# Side-chain chemistry at a nanobody interface with a 3-hydroxyacyl-CoA dehydrogenase family protein

The target was a 3-hydroxyacyl-CoA dehydrogenase family protein from Lactobacillaceae.

Target sequence: MLNTMLTPFLEDAAYLWGNDIVDAPTVDRTWMIGTGAPEGPFGIIDKVGLRTFYSIEQQRVADKPAYQPMLTKIKQMIDQQLLGIETGHGFYTYPDPAYLKPNFLS

Starting nanobody, numbered sequentially along the chain: QVQLQESGGGLVQPGGSLRLSCAASGLADNTVALGWFRQAPGKEREFVAMIARRKSYTDYADSVKGRFTISRDNGKNTVYLQMDSLKPEDTAVYYCAAQRLGVRGGRLLLAYTSWGQGTQVTVSS

Co-folded model of the target and the binder:
Amino acid sequence: MLNTMLTPFLEDAAYLWGNDIVDAPTVDRTWMIGTGAPEGPFGIIDKVGLRTFYSIEQQRVADKPAYQPMLTKIKQMIDQQLLGIETGHGFYTYPDPAYLKPNFLS
Amino acid sequence: QVQLQESGGGLVQPGGSLRLSCAASGLADNTVALGWFRQAPGKEREFVAMIARRKSYTDYADSVKGRFTISRDNGKNTVYLQMDSLKPEDTAVYYCAAQRLGVRGGRLLLAYTSWGQGTQVTVSS
Repeated sequence: MLNTMLTPFLEDAAYLWGNDIVDAPTVDRTWMIGTGAPEGPFGIIDKVGLRTFYSIEQQRVADKPAYQPMLTKIKQMIDQQLLGIETGHGFYTYPDPAYLKPNFLS
Repeated sequence: QVQLQESGGGLVQPGGSLRLSCAASGLADNTVALGWFRQAPGKEREFVAMIARRKSYTDYADSVKGRFTISRDNGKNTVYLQMDSLKPEDTAVYYCAAQRLGVRGGRLLLAYTSWGQGTQVTVSS
């Protein structure tokens, strides 16, 4: 799990989403189509947990202004108890998240 | 097939205004932004402005900030570039481009993969 948190693709995804460049489902769909993975970056963040992801990223991007918008948005989700799978709600709603539905990749 | 059709170019005096339009069709789901680039004679193509397709993000080259405004028409995939306070150095062919999200080498990346034919803007005294 932590090795996935250290890969550039999670941070790439959070950057794009945080700055309102790309929405989370579009990022995840693109990743799943391009790699064959059963889930994308935001599905992974929901499994890891938003608090854990936030804590790691705070340390990694503390002095990088371009990443502060995504930290702010993650913190807002945490404050709303959207912690991922553990609460049933994060970027997706569990146990039947959108990326598991048959037409997500179409 | 992705098709991008620019219009609205022309001849204008310094200080004038023009509004460019780009009608887009056939955009793939992973098309995440539309943008404008320009190429002056003897120069390389340069970024002008972009707008996210489904989100609020916009970005501008420093040389046009405060003078140019990019916008879009929801549901029709038409993007506009309002160009005010035009200068002779804005003379160029302006291209509409579509930016796609992709995956390469374990990374997410953005690339402009489709281009229009261009529309000439000439700012001349």

Nothing was measured in the laboratory, so every structure and outcome below is a computed prediction.

## The target's acidic loop and neighbouring helices

Round 1 combined D29F, T31V, K55R and V103I, for a predicted loss. Binder residue 29 exchanged its salt bridge with the target's Arg29 for packing against Arg29, Thr30 and Ile33. Lys55 had lain along the target loop from Asp20 to Asp23, whereas arginine kept only Asp20, salt bridge included, and approached the target's like-charged Lys73. Ile103 shifted from the target's Thr30 and Trp31 to Trp31 and Gly34, while Val31 made no lasting contact. No single edit could be blamed, and the starting design remained the parent.

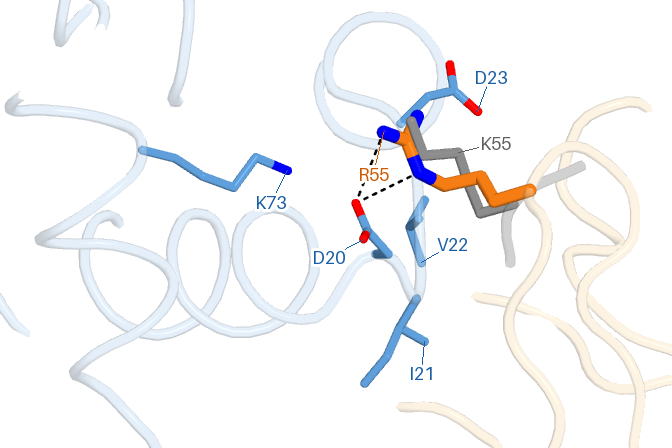
K55R beside the target's Asp20 to Asp23 and Lys73, with the old side chain gray, the new one orange and target residues blue. Dashes in these pictures mark polar contacts in a single prediction; a bond that most other predictions lack is treated as absent in the text.

In round 2, L101F alone brought a large predicted loss. Leucine had rested against Val27 and Thr30 on a target helix, but the phenylalanine variant could not be placed reliably. A rigid ring may have been too bulky for this site.

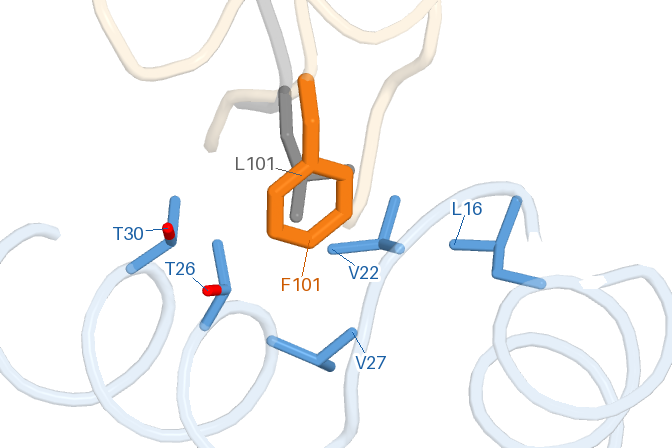
L101F with the target's Leu16, Val22, Thr26, Val27 and Thr30.

Round 3 tested R54I, and the result was a predicted loss. Arginine had only grazed the target's Asp23 and Thr26, and isoleucine held neither. The salt bridge from binder Asp29 to target Arg29 also disappeared, so the cost may have been indirect.

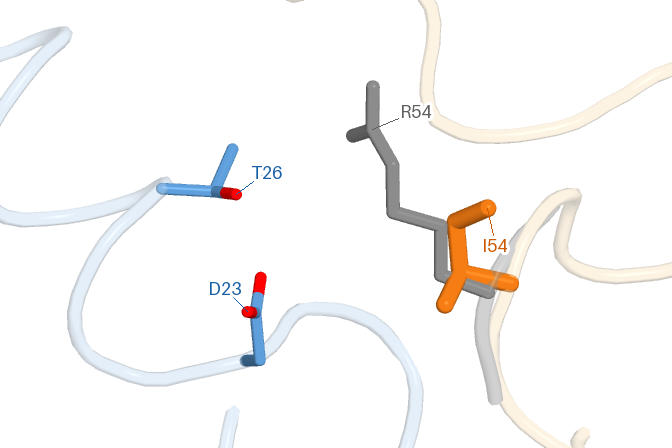
R54I near the target's Asp23 and Thr26.

L101I, in round 4, also gave a predicted loss. Isoleucine kept the target's Thr30 but traded Val27 for Val22. Elsewhere in CDR3, Val103 reached the target's Gly34, Arg107 left its Pro8, and Leu108 lost a backbone hydrogen bond to its Asp12. Since leucine and isoleucine are isomers, shape appeared to matter as well as size.

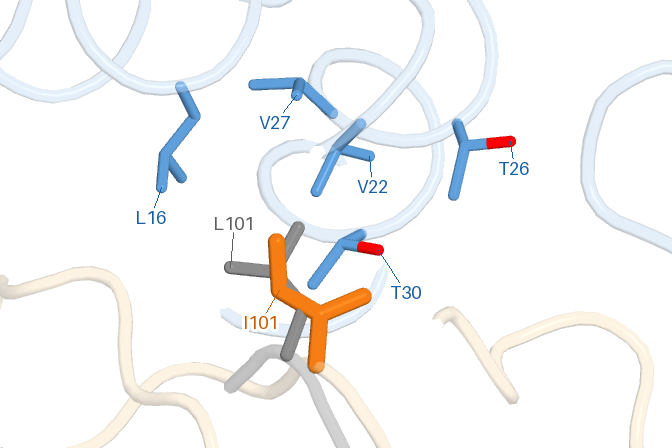
L101I among the target's Leu16, Val22, Thr26, Val27 and Thr30.

Round 5 paired D29N with L108V and produced a predicted loss. Neutral asparagine gave up the salt bridge to the target's Arg29. The shorter Val108 retained the backbone hydrogen bond and its packing with the target's Asp12 and Trp31, but no longer reached Ala13 or Val27. Binder Lys55 also lost its salt bridge, and any of these changes could have contributed.

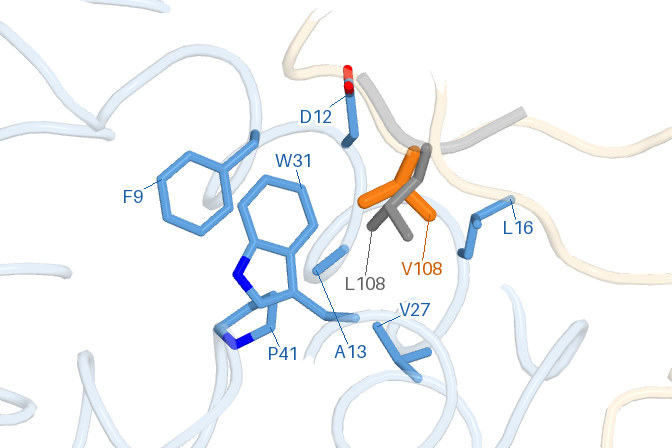
L108V with the target's Phe9, Asp12, Ala13, Leu16, Val27, Trp31 and Pro41.

A predicted loss followed V32L, Y57F, L101M and G102E in round 6. Flexible Met101 added the target's Leu16, Val22 and Thr26 to leucine's contacts, and Leu32 added Ile21 to Val22. However, Phe57, lacking tyrosine's hydroxyl, let go of the target's Asn19 and Ile21, Glu102 found no partner, and the salt bridge of binder Asp29 broke. Wider hydrophobic contact in one place had not ensured a better design.

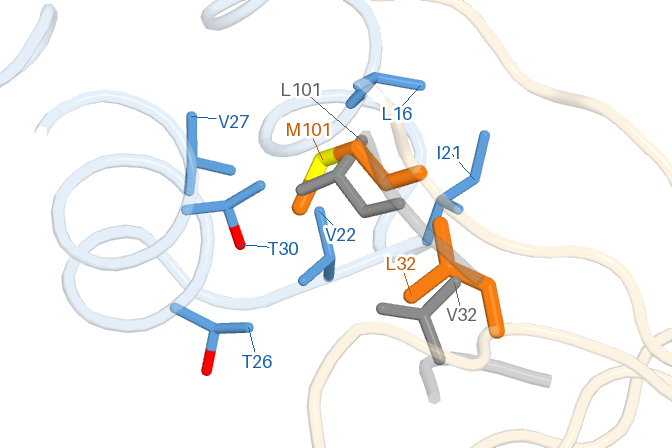
L101M and V32L with the target's Leu16, Ile21, Val22, Thr26, Val27 and Thr30.

## CDR1 and its surroundings

Round 7 introduced A28T and D29F, a predicted gain that made this variant the parent. Binder residue 28 stayed off the target. Phe29 replaced the salt bridge with packing against the target's Arg29, Thr30 and Ile33, whose aliphatic portions plausibly suited a broad ring. That was the likelier source of the gain, although the edits were not separated. It came despite binder Arg107 leaving the target's Pro8 and Leu108 losing its backbone hydrogen bond.

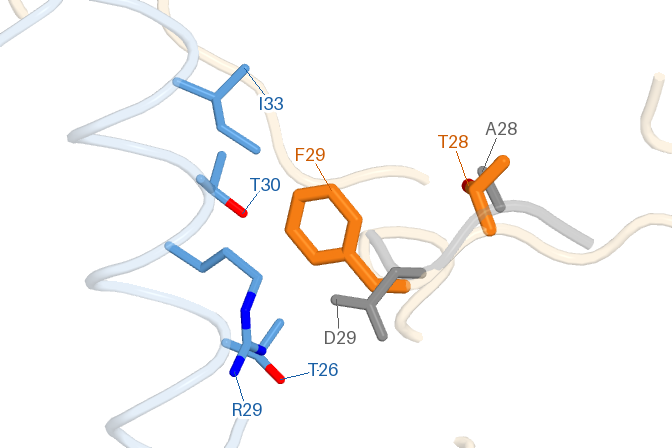
D29F and A28T near the target's Thr26, Arg29, Thr30 and Ile33.

For round 8, the edits R54I, S56G, R100E and G102S yielded a predicted loss. The binder's residues 54, 56 and 102 had touched the target only lightly, and residue 100 had no persistent contact before or after. The contacts did not explain the result.

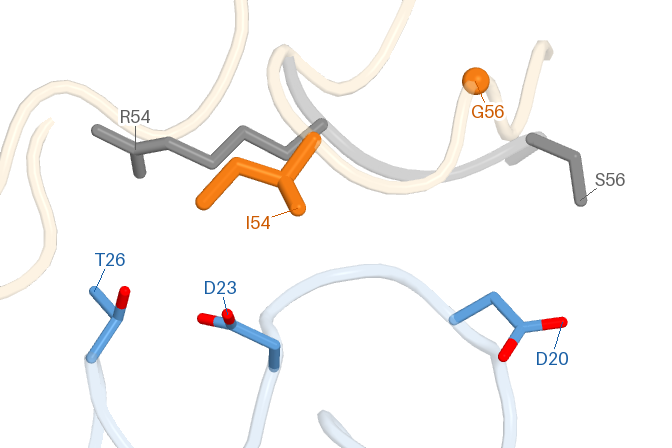
R54I and S56G near the target's Asp20, Asp23 and Thr26.

Round 9 joined F29L, K55R, L101I and L108N, and the predicted loss was large. No dependable complex emerged. All four positions had touched the target, and polar asparagine seemed a poor substitute for Leu108 against the target's hydrophobic Ala13, Val27 and Trp31, though its share was unknown.

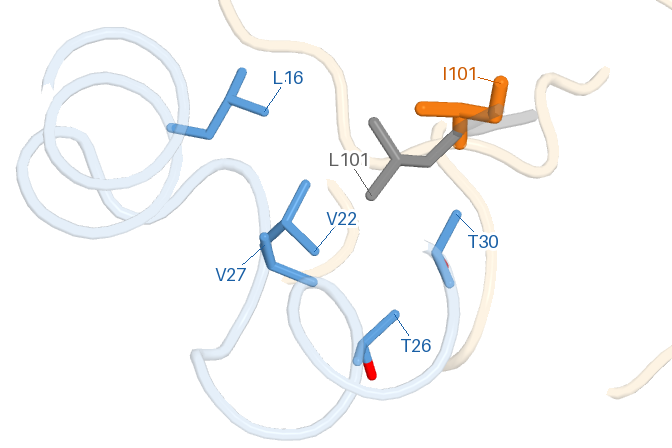
L101I, laid onto the parent's pose, with the target's Leu16, Val22, Thr26, Val27 and Thr30.

With F29D, S56G, R104F and G106R, round 10 gave a large predicted loss. The variant's position on the target was uncertain. It lacked the ring at binder position 29 and carried arginine where Gly106 had skirted the target's Trp31. Because the starting design had accommodated Asp29, that reversion alone seemed an insufficient explanation.

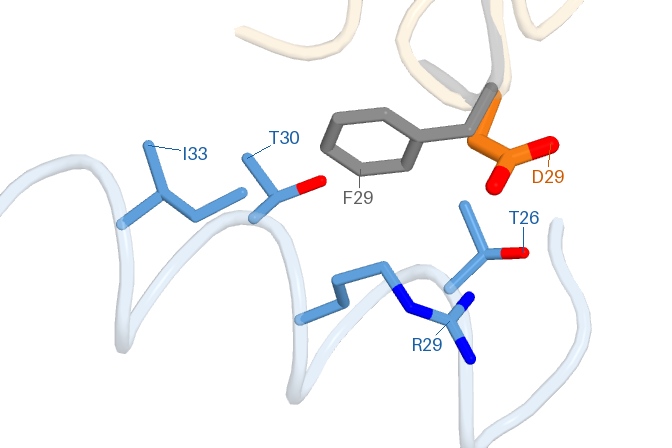
F29D, laid onto the parent's pose, with the target's Thr26, Arg29, Thr30 and Ile33.

Round 11 comprised F29W, R54G, R107W and L110I, again at a large predicted loss. Tryptophan could not reproduce Arg107's salt bridge with the target's Asp12, and Ile110 altered the side chain that had met its Leu16. Without a credible pose, these remained possible causes only, and Trp29 could not be judged separately.

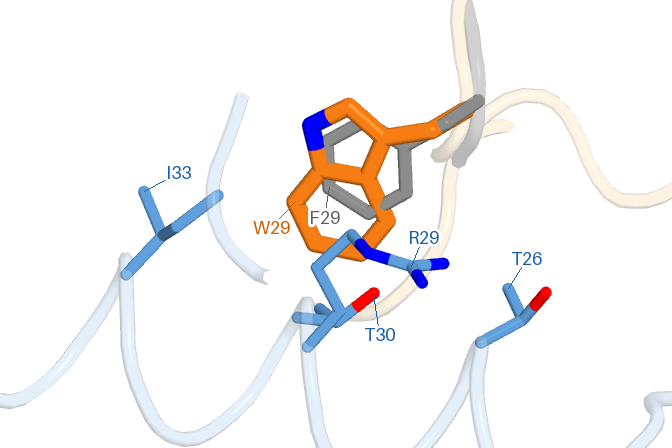
F29W, laid onto the parent's pose, with the target's Thr26, Arg29, Thr30 and Ile33.

In round 12, Q99L delivered a predicted gain and was carried forward. Neither glutamine nor leucine engaged the target. Binder Tyr57 nevertheless gained contact with the target's Asn19, and Lys55 no longer sat near its like-charged Lys73. Leucine may have acted indirectly, by adjusting how the binding loops were supported.

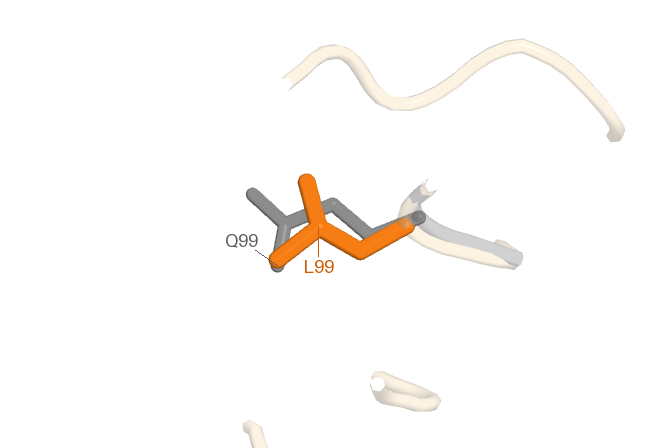
Q99L, with no target residue close enough to be drawn.

Round 13 applied F29P, Y57W, G102E and G106L, which amounted to a predicted loss. Pro29 met the target's Thr26 in place of the Arg29, Thr30 and Ile33 patch. Tyr57 had lain against the target's Asn19 and Ile21 and shared a backbone hydrogen bond with Asp20, whereas the larger tryptophan only brushed the first two. Glu102 and Leu106 added little. Binder Arg54 formed a hydrogen bond to the backbone of target Asp20, but Lys55 lost its salt bridge there.

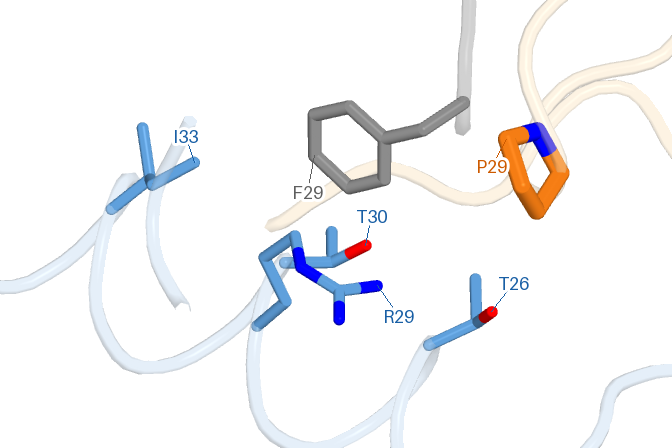
F29P with the target's Thr26, Arg29, Thr30 and Ile33.

F29L by itself, in round 14, caused a large predicted loss. Leucine retained the target's Arg29 but not Thr30 or Ile33, and binder Leu110 came away from target Leu16. This single edit suggested that hydrophobicity was not enough and that the ring's reach across the helix mattered.

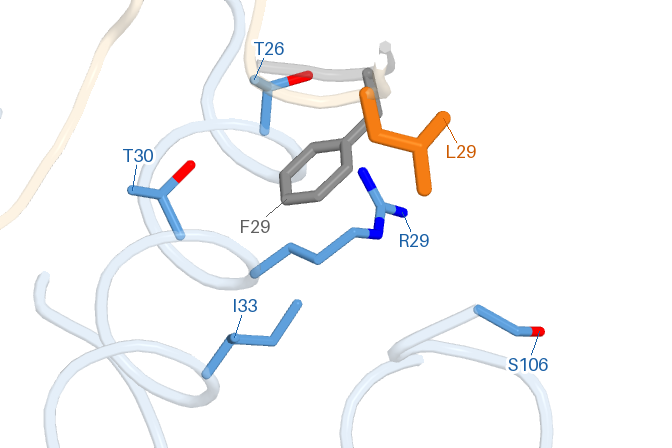
F29L with the target's Thr26, Arg29, Thr30, Ile33 and Ser106.

## The interface rim and the CDR2 and CDR3 contacts

Round 15 made the edits N30D, A33G, R54I and G102Q, whose predicted gain established a new parent. Binder Asp30 grazed the target's Thr30 as asparagine had, and the other three new residues formed no stable contact. Meanwhile, Arg107 returned to the target's Pro8 and Leu108 regained its backbone hydrogen bond to Asp12, suggesting an indirect effect on CDR3. No edit could be credited individually. R54I had been unfavourable alone in round 3, so it was either offset here or dependent on its background.

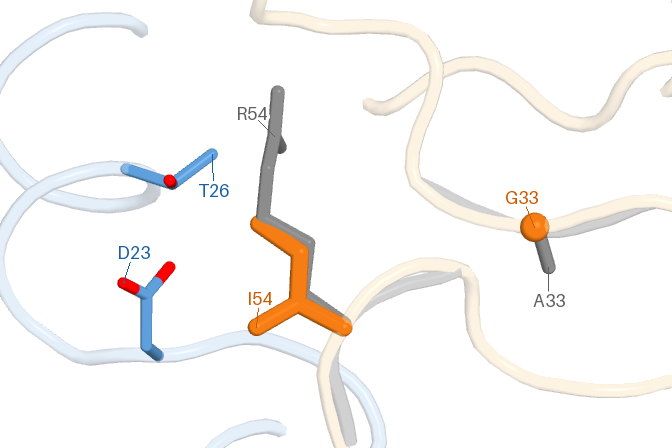
R54I and A33G near the target's Asp23 and Thr26.

In round 16, V32E, A52G, V103I and L110S led to a large predicted loss. The complex could not be modelled with confidence. The binder's Val32, Ala52 and Leu110 had met the target's Val22, Ile21 and Leu16, respectively, so adding charge, removing a methyl group and introducing a small polar residue probably eroded hydrophobic contact. The effect of Ile103 could not be separated.

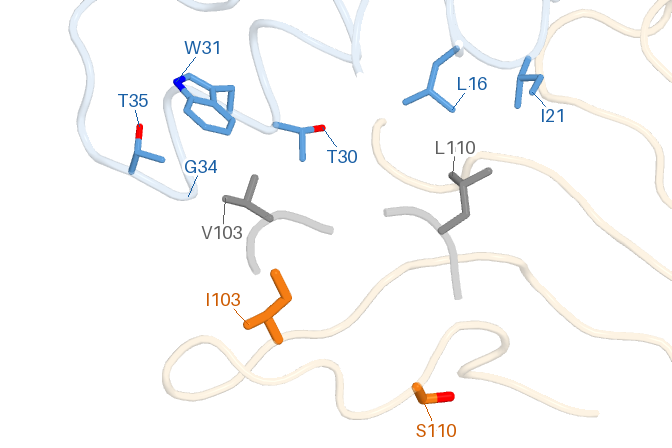
V103I and L110S, laid onto the parent's pose, with the target's Leu16, Ile21, Thr30, Trp31, Gly34 and Thr35.

Round 17 swapped neighbours through R107L and L108R, incurring a large predicted loss. Their roles largely swapped too: Leu107 settled against the target's Phe9, Ala13, Val27 and Trp31, while Arg108 took over the salt bridge to Asp12. However, the backbone hydrogen bond and the Pro8 contact vanished, and binder Leu110 left target Leu16. Similar chemistry in the opposite order apparently seated the loop less well.

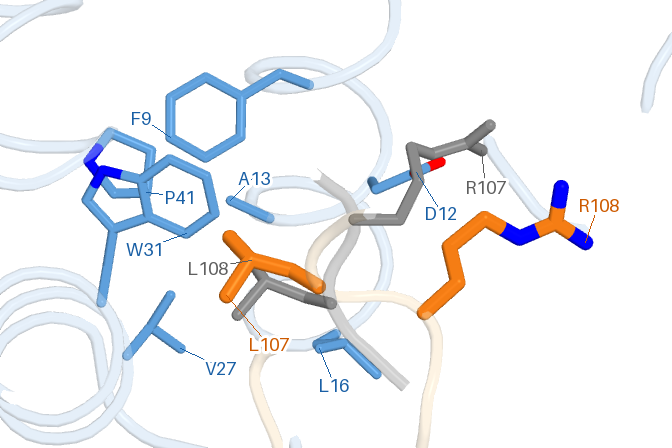
L108R and R107L with the target's Phe9, Asp12, Ala13, Leu16, Val27, Trp31 and Pro41.

The outcome of K55N and G106W in round 18 was a large predicted loss. Lysine had spanned the target's Asp20 to Asp23, but the shorter, neutral asparagine held only Asp20, with a hydrogen bond to its backbone. Trp106 pressed against the target's Trp31, while Arg107 lost Pro8 and Leu108 lost its hold on Asp12. The added bulk may have displaced CDR3, although either edit could have been responsible.

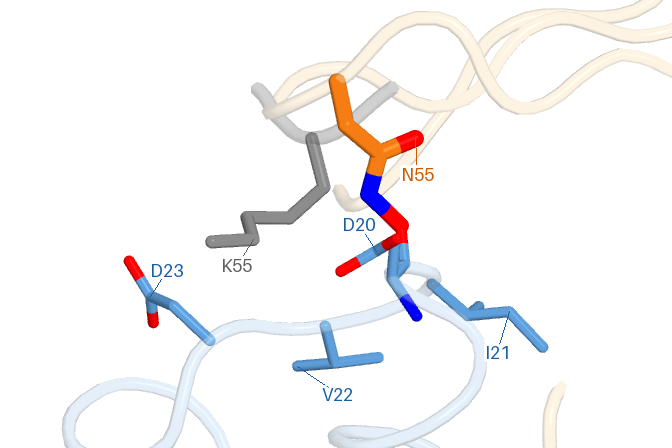
K55N beside the target's Asp20, Ile21, Val22 and Asp23.

## What the target wants from a binder

The best design overall came from round 15 and carried A28T, D29F, N30D, A33G, R54I, Q99L and G102Q. It represented a large predicted gain over the start, and its interface was modelled with confidence.

Final sequence: QVQLQESGGGLVQPGGSLRLSCAASGLTFDTVGLGWFRQAPGKEREFVAMIARIKSYTDYADSVKGRFTISRDNGKNTVYLQMDSLKPEDTAVYYCAALRLQVRGGRLLLAYTSWGQGTQVTVSS

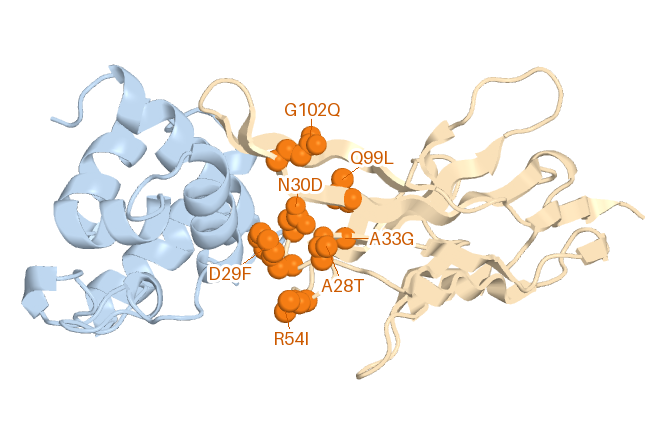
The whole final complex, with the target pale blue, the binder pale orange and side chains that differ from the start as orange spheres.

The predictions favoured a mainly hydrophobic interface with closely matched shapes. The clearest preferences, each supported by single edits, were phenylalanine at binder position 29, across the target's Arg29, Thr30 and Ile33, and leucine at 101, against its Val27 and Thr30. Leucine at 99 was also favoured, without touching the target.

The other positions were tested only in combination. In CDR3, the favoured design placed Val103 against the target's Thr30 and Trp31, Leu108 against Ala13 and Trp31 with a backbone hydrogen bond to Asp12, and Leu110 against Leu16. Positively charged Arg107 paired with the target's Asp12 and touched Pro8. At the target's acidic loop, the binder's small nonpolar Val32 and Ala52 met Val22 and Ile21, Tyr57 also covered Ile21, and the long Lys55 lay along Asp20 to Asp23, though without its original salt bridge.

The predictions argued against leucine at binder position 29 and against phenylalanine or isoleucine at 101. More tentatively, they disfavoured polar residues at 32, 108 and 110, bulky ones at 106, replacement of Lys55 or Tyr57, and reversal of Arg107 and Leu108.